Biochemist: The target is the sucrose-specific IIABC component of a bacterial PTS sugar-uptake system, from Bacillota, and this may be only one domain of it. The site is awkward: a greasy loop rich in valine, phenylalanine, isoleucine and methionine, with glutamates and histidines close by. A binder has to cover the oily part without leaving charges unpaired. Here are the sequences, with the binder a nanobody numbered straight along its chain.

Target: MSWLKKMFGDGEPAEKSTISKEVRRQDELVLAPASGQAFPLVEAKDPVFANGIMGQGIAIEPTDGMVYAPFDAQVTIAFETKHAYGLKAPGGAEVLIHIGIDTVSLNGDGFKQMVKQGDFVKSGELLGSFDREKIVAAGLGTTIMVIVTNTIDYTSITSLVEGSVVHGTPLLKLEI

Starting binder: EVQLVESGGGLVQAGGSLRLSCVASGITLSIVFTAWYRQPPGNERDWVATIKRGRLSYADSVKGRFTVSRDNAKNTLYLQMNSLEPEDTATYYCWDLNYGIWGQGTLVTVSS

Co-folded model of the target and the binder:
Amino acid sequence: MSWLKKMFGDGEPAEKSTISKEVRRQDELVLAPASGQAFPLVEAKDPVFANGIMGQGIAIEPTDGMVYAPFDAQVTIAFETKHAYGLKAPGGAEVLIHIGIDTVSLNGDGFKQMVKQGDFVKSGELLGSFDREKIVAAGLGTTIMVIVTNTIDYTSITSLVEGSVVHGTPLLKLEI
Amino acid sequence: EVQLVESGGGLVQAGGSLRLSCVASGITLSIVFTAWYRQPPGNERDWVATIKRGRLSYADSVKGRFTVSRDNAKNTLYLQMNSLEPEDTATYYCWDLNYGIWGQGTLVTVSS
């Protein structure tokens, strides 16, 4: 049942090693990882993300090419193609930030990654950048998708903005 | 080369079974999200089944008839399809978070 019981791992009660009690999931505030125009995820032009099966979230059409950490987190995935990041907050939130549509096909061209898998990042820390002109020139979409991949762990996920957003602005509220 | 290759499709009579394979090359299939989709002729691509952190989920239309599984040693995703109906006729695709691309798909035709 509780595959999530160890935040990011598996732990039986062991006597001595200061066994942290199972970390209780907490309400979480997800800050905007990019500046741009926020809109409902269901309106994104990517059927894998828009139908919500991967998780609930929100889309941002970016106005610049910078992506920032939405909360204090460990980087659980830093993709070799540099188009996406997986992040896990101490309170249990697991967020995927996916830059663009079909941008994996660029194989990292036009992307810079400032963090590595396993890194701990603070809210507002730069994760990476992307060349919006290059993505558009390739005929691809620039939409950034922000997905709570452990949506099932929350009773509600509420979008706090629609329209213009600046990175670091409250974007989603996750409630236990 | 980084690619997903679906196979195992074909023509089958209603009530029959097929096993589809998606062989992934270049990158290990994602633990977070790997899935089967299908596109009926003239329609949009619909979700079929997912493995998400070990949890299996199915579209209502296939629940009880289809089983998704993976073989990590072979880096392969499977879809066992039983009790096939004409409405299951579609091109079947796999999709995986680490790949982020669609393969070419494999056509399944169920005749009555």

Structural biologist: One caution first: nothing here has been measured in a laboratory. The structures are computed, and every outcome, meaning every effect on binding, is a computational prediction too. In the starting model, binder F33 and W47 cover target I53, W95 and L97 reach target M54, and R53 forms a salt bridge with target E94.

Biochemist: The first step pairs T34S with R53N, both in the binder. What does each old residue do?

Structural biologist: T34 has no steady target contact. R53 holds the salt bridge with target E94 and hydrogen-bonds to T149, both its side chain and its backbone. The pair ranks lower, so the starting design remains the baseline. The model can't place S34 or N53 dependably. A likely factor is charge: asparagine is neutral and cannot replace arginine's salt bridge.

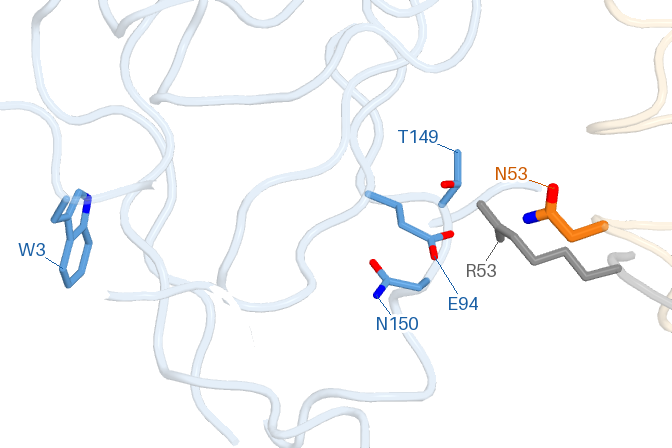
Close-up of R53N, with the old side chain gray, the new one orange, and target residues W3, E94, T149 and N150 blue. Only one of the repeated predictions is pictured each time, with dashes for its possible hydrogen bonds; the description keeps to bonds found in a majority of the models.

Biochemist: Next come R55V and Y99E. I see R55 only grazing target I152, and Y99 only grazing target V104.

Structural biologist: Together they score below the baseline, which stays put. V55 finds no steady contact, E99 lightly touches target T81, H83 and V104, and V32 comes off target T149. Perhaps E99 brings in a charge without securing a firm partner, but the two substitutions can't be separated.

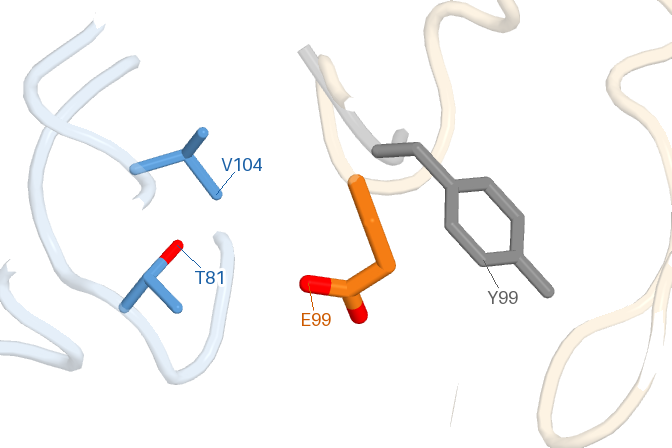
Close-up of Y99E beside target residues T81 and V104.

Biochemist: Now a single substitution, G100M. The glycine just brushes target D102 and V104.

Structural biologist: This one is expected to help, and it becomes the baseline. M100 lies against target F79, H83, A84, L96 and H98, although V32 loses T149. With nothing else changed, the predicted gain belongs to M100. Its long, nonpolar side chain probably covers greasy surface that glycine cannot.

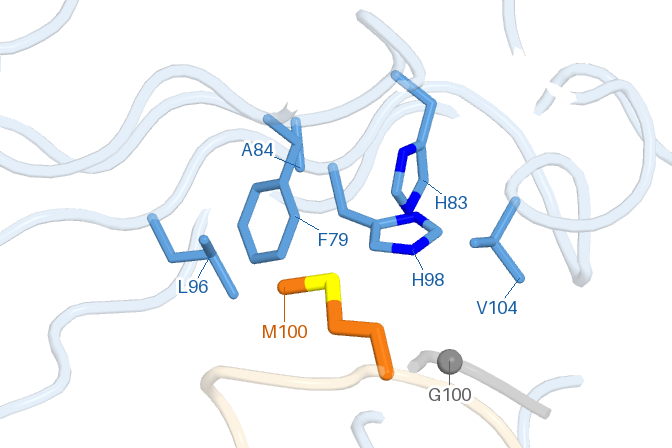
Close-up of G100M among target residues F79, H83, A84, L96, H98 and V104.

Biochemist: The following step makes three substitutions: F33L, L97F and N98G. F33 covers target I53 and M54, L97 sits on M54, and N98 grazes F79.

Structural biologist: That trio ranks far lower, and the M100 design is kept. None of the three new residues gets a reliable position in the model, so the contacts can't say which one does the damage.

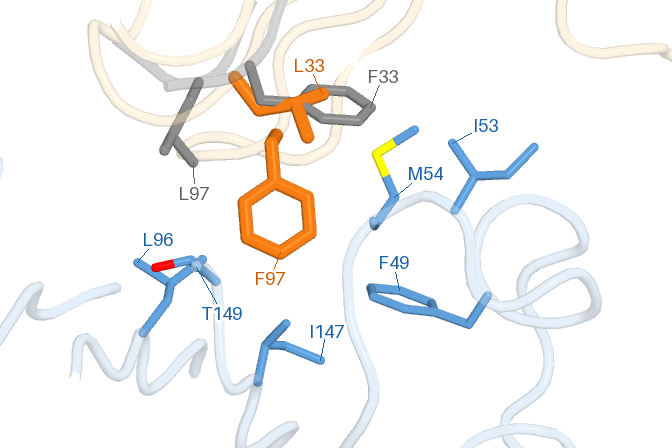
Close-up of F33L and L97F near target residues F49, I53, M54, L96, I147 and T149.

Biochemist: L97F returns, this time with T50Y. What does T50 contribute beforehand?

Structural biologist: Only a light touch on target I53, while L97 rests on target M54. The pair scores above the baseline and replaces it. The binder shifts: Y50 now packs against I53, F97 covers M54 and L96, and W102 hydrogen-bonds to target D102. In exchange, K52 loses its bond to the M54 backbone, W95 leaves M54, and M100 leaves A84. The two larger aromatic side chains probably bury more nonpolar surface, though their shares are unknown.

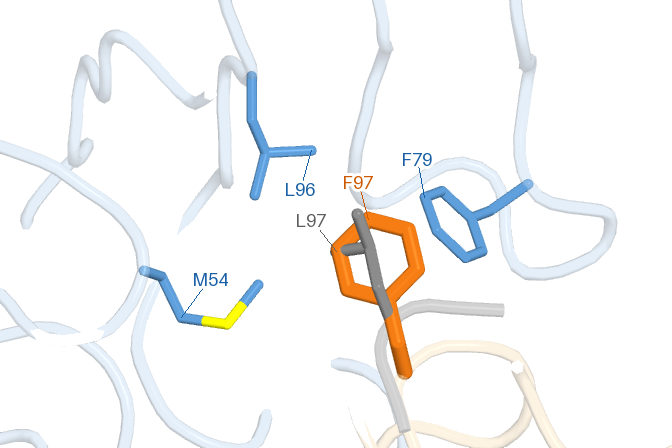
Close-up of L97F against target residues M54, F79 and L96.

Biochemist: Then N98S with Y99K. The old residues are marginal, N98 against target F79 and Y99 against target V104.

Structural biologist: The combination ranks higher and is carried forward. S98 still only grazes F79, but K99 forms a salt bridge with target E80. M100 gains F49 and A84, while F97 gives up L96. Opposite charges meeting at E80 offer a plausible reason, with S98's part unresolved.

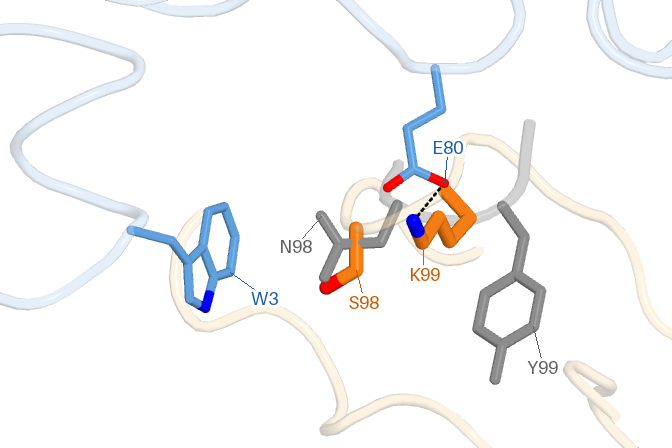
Close-up of N98S and Y99K near target residues W3 and E80.

Biochemist: Three at once again: I31K, Y50N and F97Y. What is at stake?

Structural biologist: I31 packs against target L4, Y50 against I53, and F97 against M54 and F79. The set is expected to hurt, so the baseline holds. K31 has no steady contact and N50 barely meets I53, yet Y97 keeps its neighbours and adds L96. K52 gains bonds to the M54 and T149 backbones, R53 pairs with E94, and Y37 and W102 leave P47. That mixed picture doesn't explain the drop.

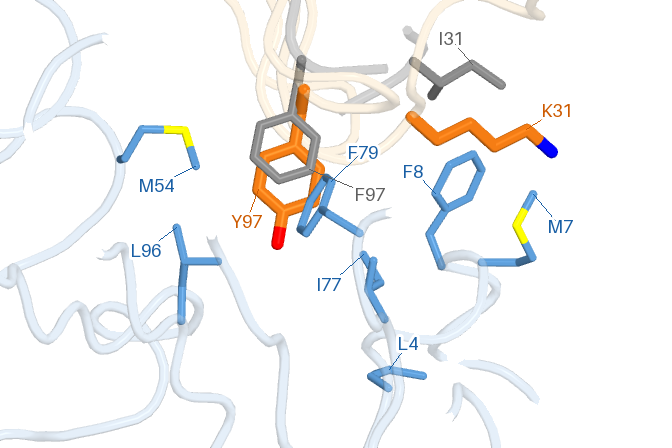
Close-up of I31K and F97Y near target residues L4, M7, F8, M54, I77, F79 and L96.

Biochemist: What about I31Y with F97N? The starting contacts are the same: I31 on target L4, F97 on target M54 and F79.

Structural biologist: It scores far below the baseline, which is unchanged. The binder shifts, Y31 moves onto target F8, N97 merely skims M54, and M100 loses A84. Asparagine is small and polar, so it probably suits that greasy surface poorly.

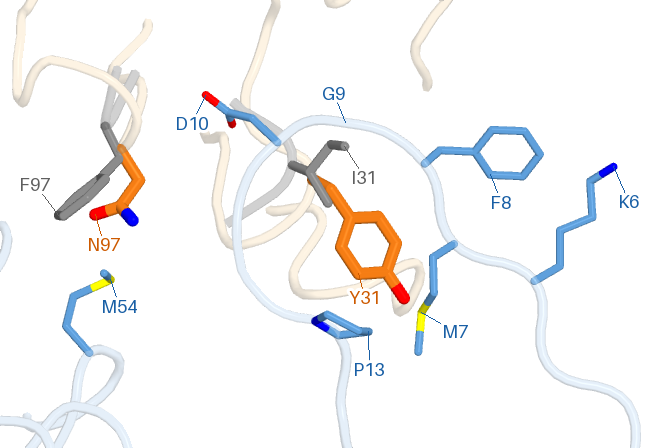
Close-up of I31Y and F97N near target residues K6, M7, F8, G9, D10, P13 and M54.

Biochemist: Y50F and F97Y together remove one hydroxyl and add another. Y50 is on target I53, and F97 is on M54 and F79.

Structural biologist: The swap ranks lower and is dropped. F50 keeps I53, and Y97 keeps its contacts and adds L96. K52 reaches M54, bonding to its backbone, and R53 pairs with E94, while Y37 and W102 leave P47. The contacts alone don't account for the loss, so the cause stays open.

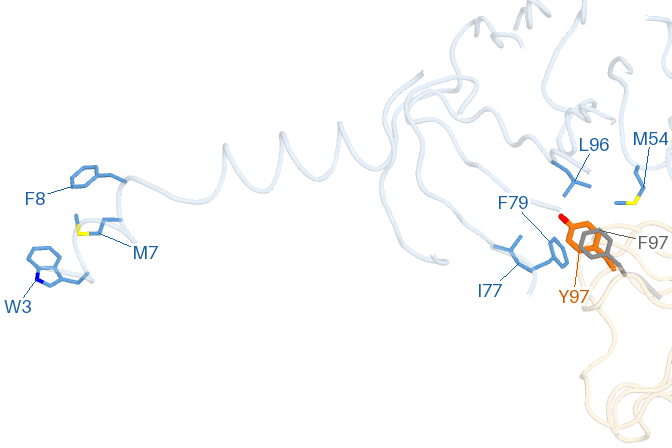
Close-up of F97Y near target residues W3, M7, F8, M54, I77, F79 and L96.

Biochemist: Now I31E, V32F and Y50T, the last restoring the original residue at 50. Before the change, I31 touches target L4, V32 touches target W3, and Y50 covers I53.

Structural biologist: The trio ranks higher and becomes the baseline. E31 has no steady contact and T50 only grazes I53, but F32 settles on target M54 and T149. K52 bonds to the backbones of M54 and T149 instead of I53, R53 pairs with E94, and Y37 leaves P47. F32's larger nonpolar side chain may help, though no variant isolates it.

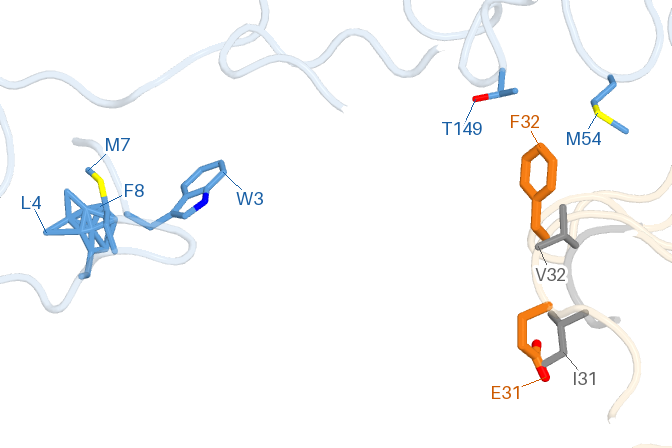
Close-up of I31E and V32F near target residues W3, L4, M7, F8, M54 and T149.

Biochemist: R55S, F97L and S98G come next. In this baseline, R55 packs on target I152, F97 reaches M54, I77, F79 and L96, and S98 grazes F79.

Structural biologist: They score far below it, and the baseline stays. S55 has no steady contact, L97 keeps only M54 and F79, G98 still grazes F79, and F32 comes away from M54 and T149. Less nonpolar contact is the likely theme, but blame can't be divided.

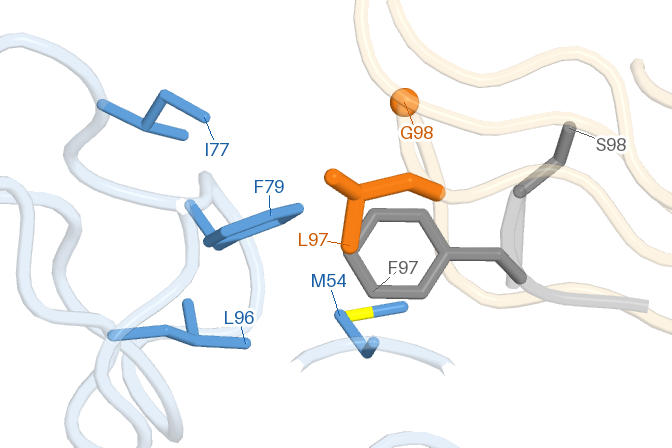
Close-up of F97L and S98G near target residues M54, I77, F79 and L96.

Biochemist: F32Y and K99R look conservative. F32 sits on target M54 and T149, and K99 pairs with target E80.

Structural biologist: Even so, the pair is expected to hurt, and the baseline is retained. Y32 holds both of its contacts, whereas R99 only skims E80 and V104. The missing salt bridge is the more visible change, though Y32 isn't cleared.

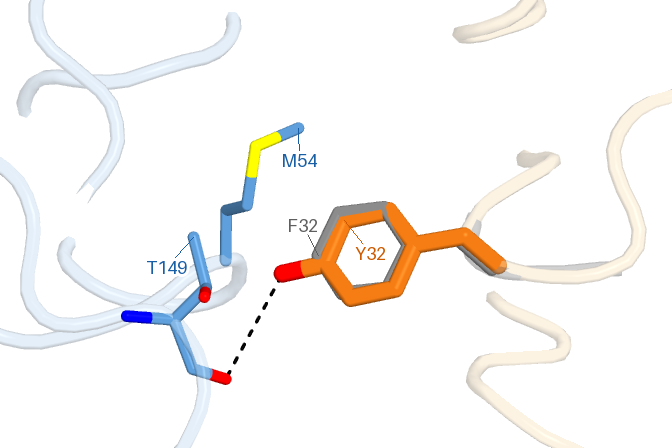
Close-up of F32Y against target residues M54 and T149.

Biochemist: And F33M with F97A? F33 covers target I53 and M54; F97 covers M54, I77, F79 and L96.

Structural biologist: It ranks far lower, so nothing changes in the baseline. Neither M33 nor A97 is placed with confidence. Both substitutions remove an aromatic ring, which may matter, but the model gives no contacts to confirm it.

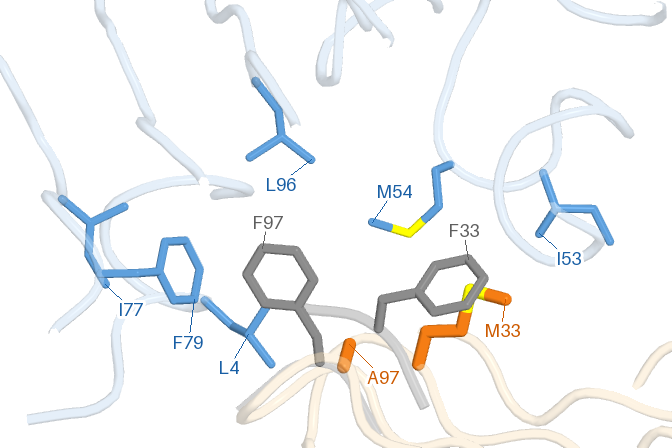
Close-up of F33M and F97A near target residues L4, I53, M54, I77, F79 and L96.

Biochemist: F97I with K99R alters the same F97 surface and the K99 salt bridge to target E80.

Structural biologist: The result is again far below the baseline, which stands. I97 touches target F8 and M54 but loses I77, F79 and L96. R99 only brushes V104, and F32 leaves M54. The lost nonpolar cover and lost charge pair both fit the drop.

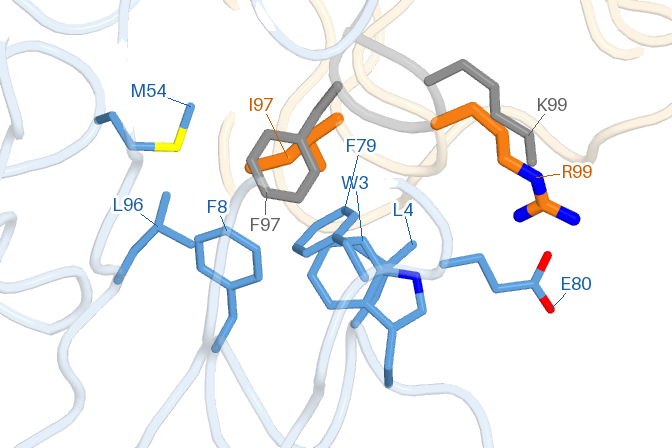
Close-up of F97I and K99R near target residues W3, L4, F8, M54, F79, E80 and L96.

Biochemist: Consider F33V with K99I. F33 is on target I53 and M54, and K99 is paired with E80.

Structural biologist: This ranks far lower, and the baseline is kept. V33 still meets I53 and M54, and Y37 gains a hydrogen bond to target N51. But I99 just grazes V104, K52 loses the T149 backbone, R55 leaves I152, and W95 leaves F49. Isoleucine has no charge to offer E80, a likely part of the loss.

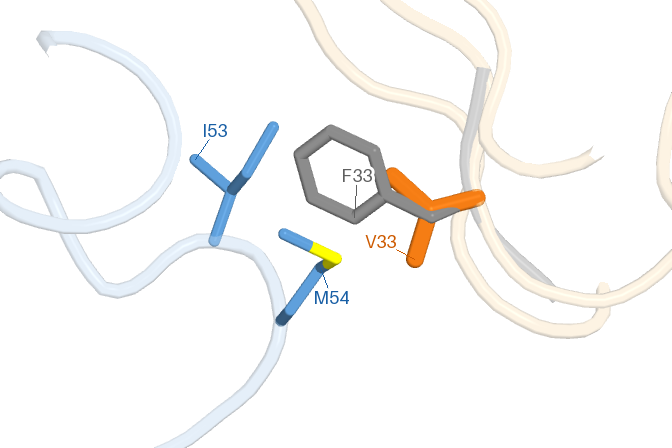
Close-up of F33V near target residues I53 and M54, with the old binder laid onto the new pose.

Biochemist: So which design stands at the end?

Structural biologist: The one set by I31E, V32F and Y50T, which also carries G100M, L97F, N98S and Y99K. It is predicted to rank far above the starting design, and its modelled interface is confident.

Final binder: EVQLVESGGGLVQAGGSLRLSCVASGITLSEFFTAWYRQPPGNERDWVATIKRGRLSYADSVKGRFTVSRDNAKNTLYLQMNSLEPEDTATYYCWDFSKMIWGQGTLVTVSS

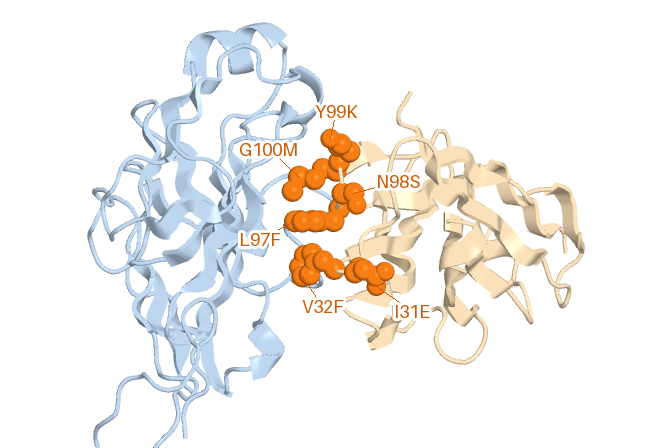
The whole final complex, with the target pale blue, the binder pale orange, and the side chains that differ from the start shown as orange spheres.

Biochemist: What does this target want from a binder, then?

Structural biologist: The predictions favor broad nonpolar cover with a few well-placed positive charges. The clearest lesson is M100, tested alone: a long, greasy side chain over target F79, L96 and their neighbours. At 97 they favor phenylalanine, though it also appears in one poor set, beside F33L and N98G. Sets that replace it with tyrosine, leucine, isoleucine, asparagine or alanine all rank lower, each carrying other substitutions.

Biochemist: And the first loop?

Structural biologist: Keep F33 on I53 and M54; sets with leucine, methionine or valine there rank far lower, always in company. F32 looks useful over M54 and T149, more tentatively.

Biochemist: Where do the charges belong?

Structural biologist: Lysine at 99 suits target E80, while sets with glutamate, arginine or isoleucine there rank lower. R53 suits E94, and R55 is worth keeping near I152, with the same caution about paired substitutions. K52, W47 and W95 also carry contacts, but are never varied. What to avoid is a small or polar residue at 97, or a side chain at 99 that can't hold E80. Position 50 is less settled: tyrosine arrives in one favored set and threonine returns in another.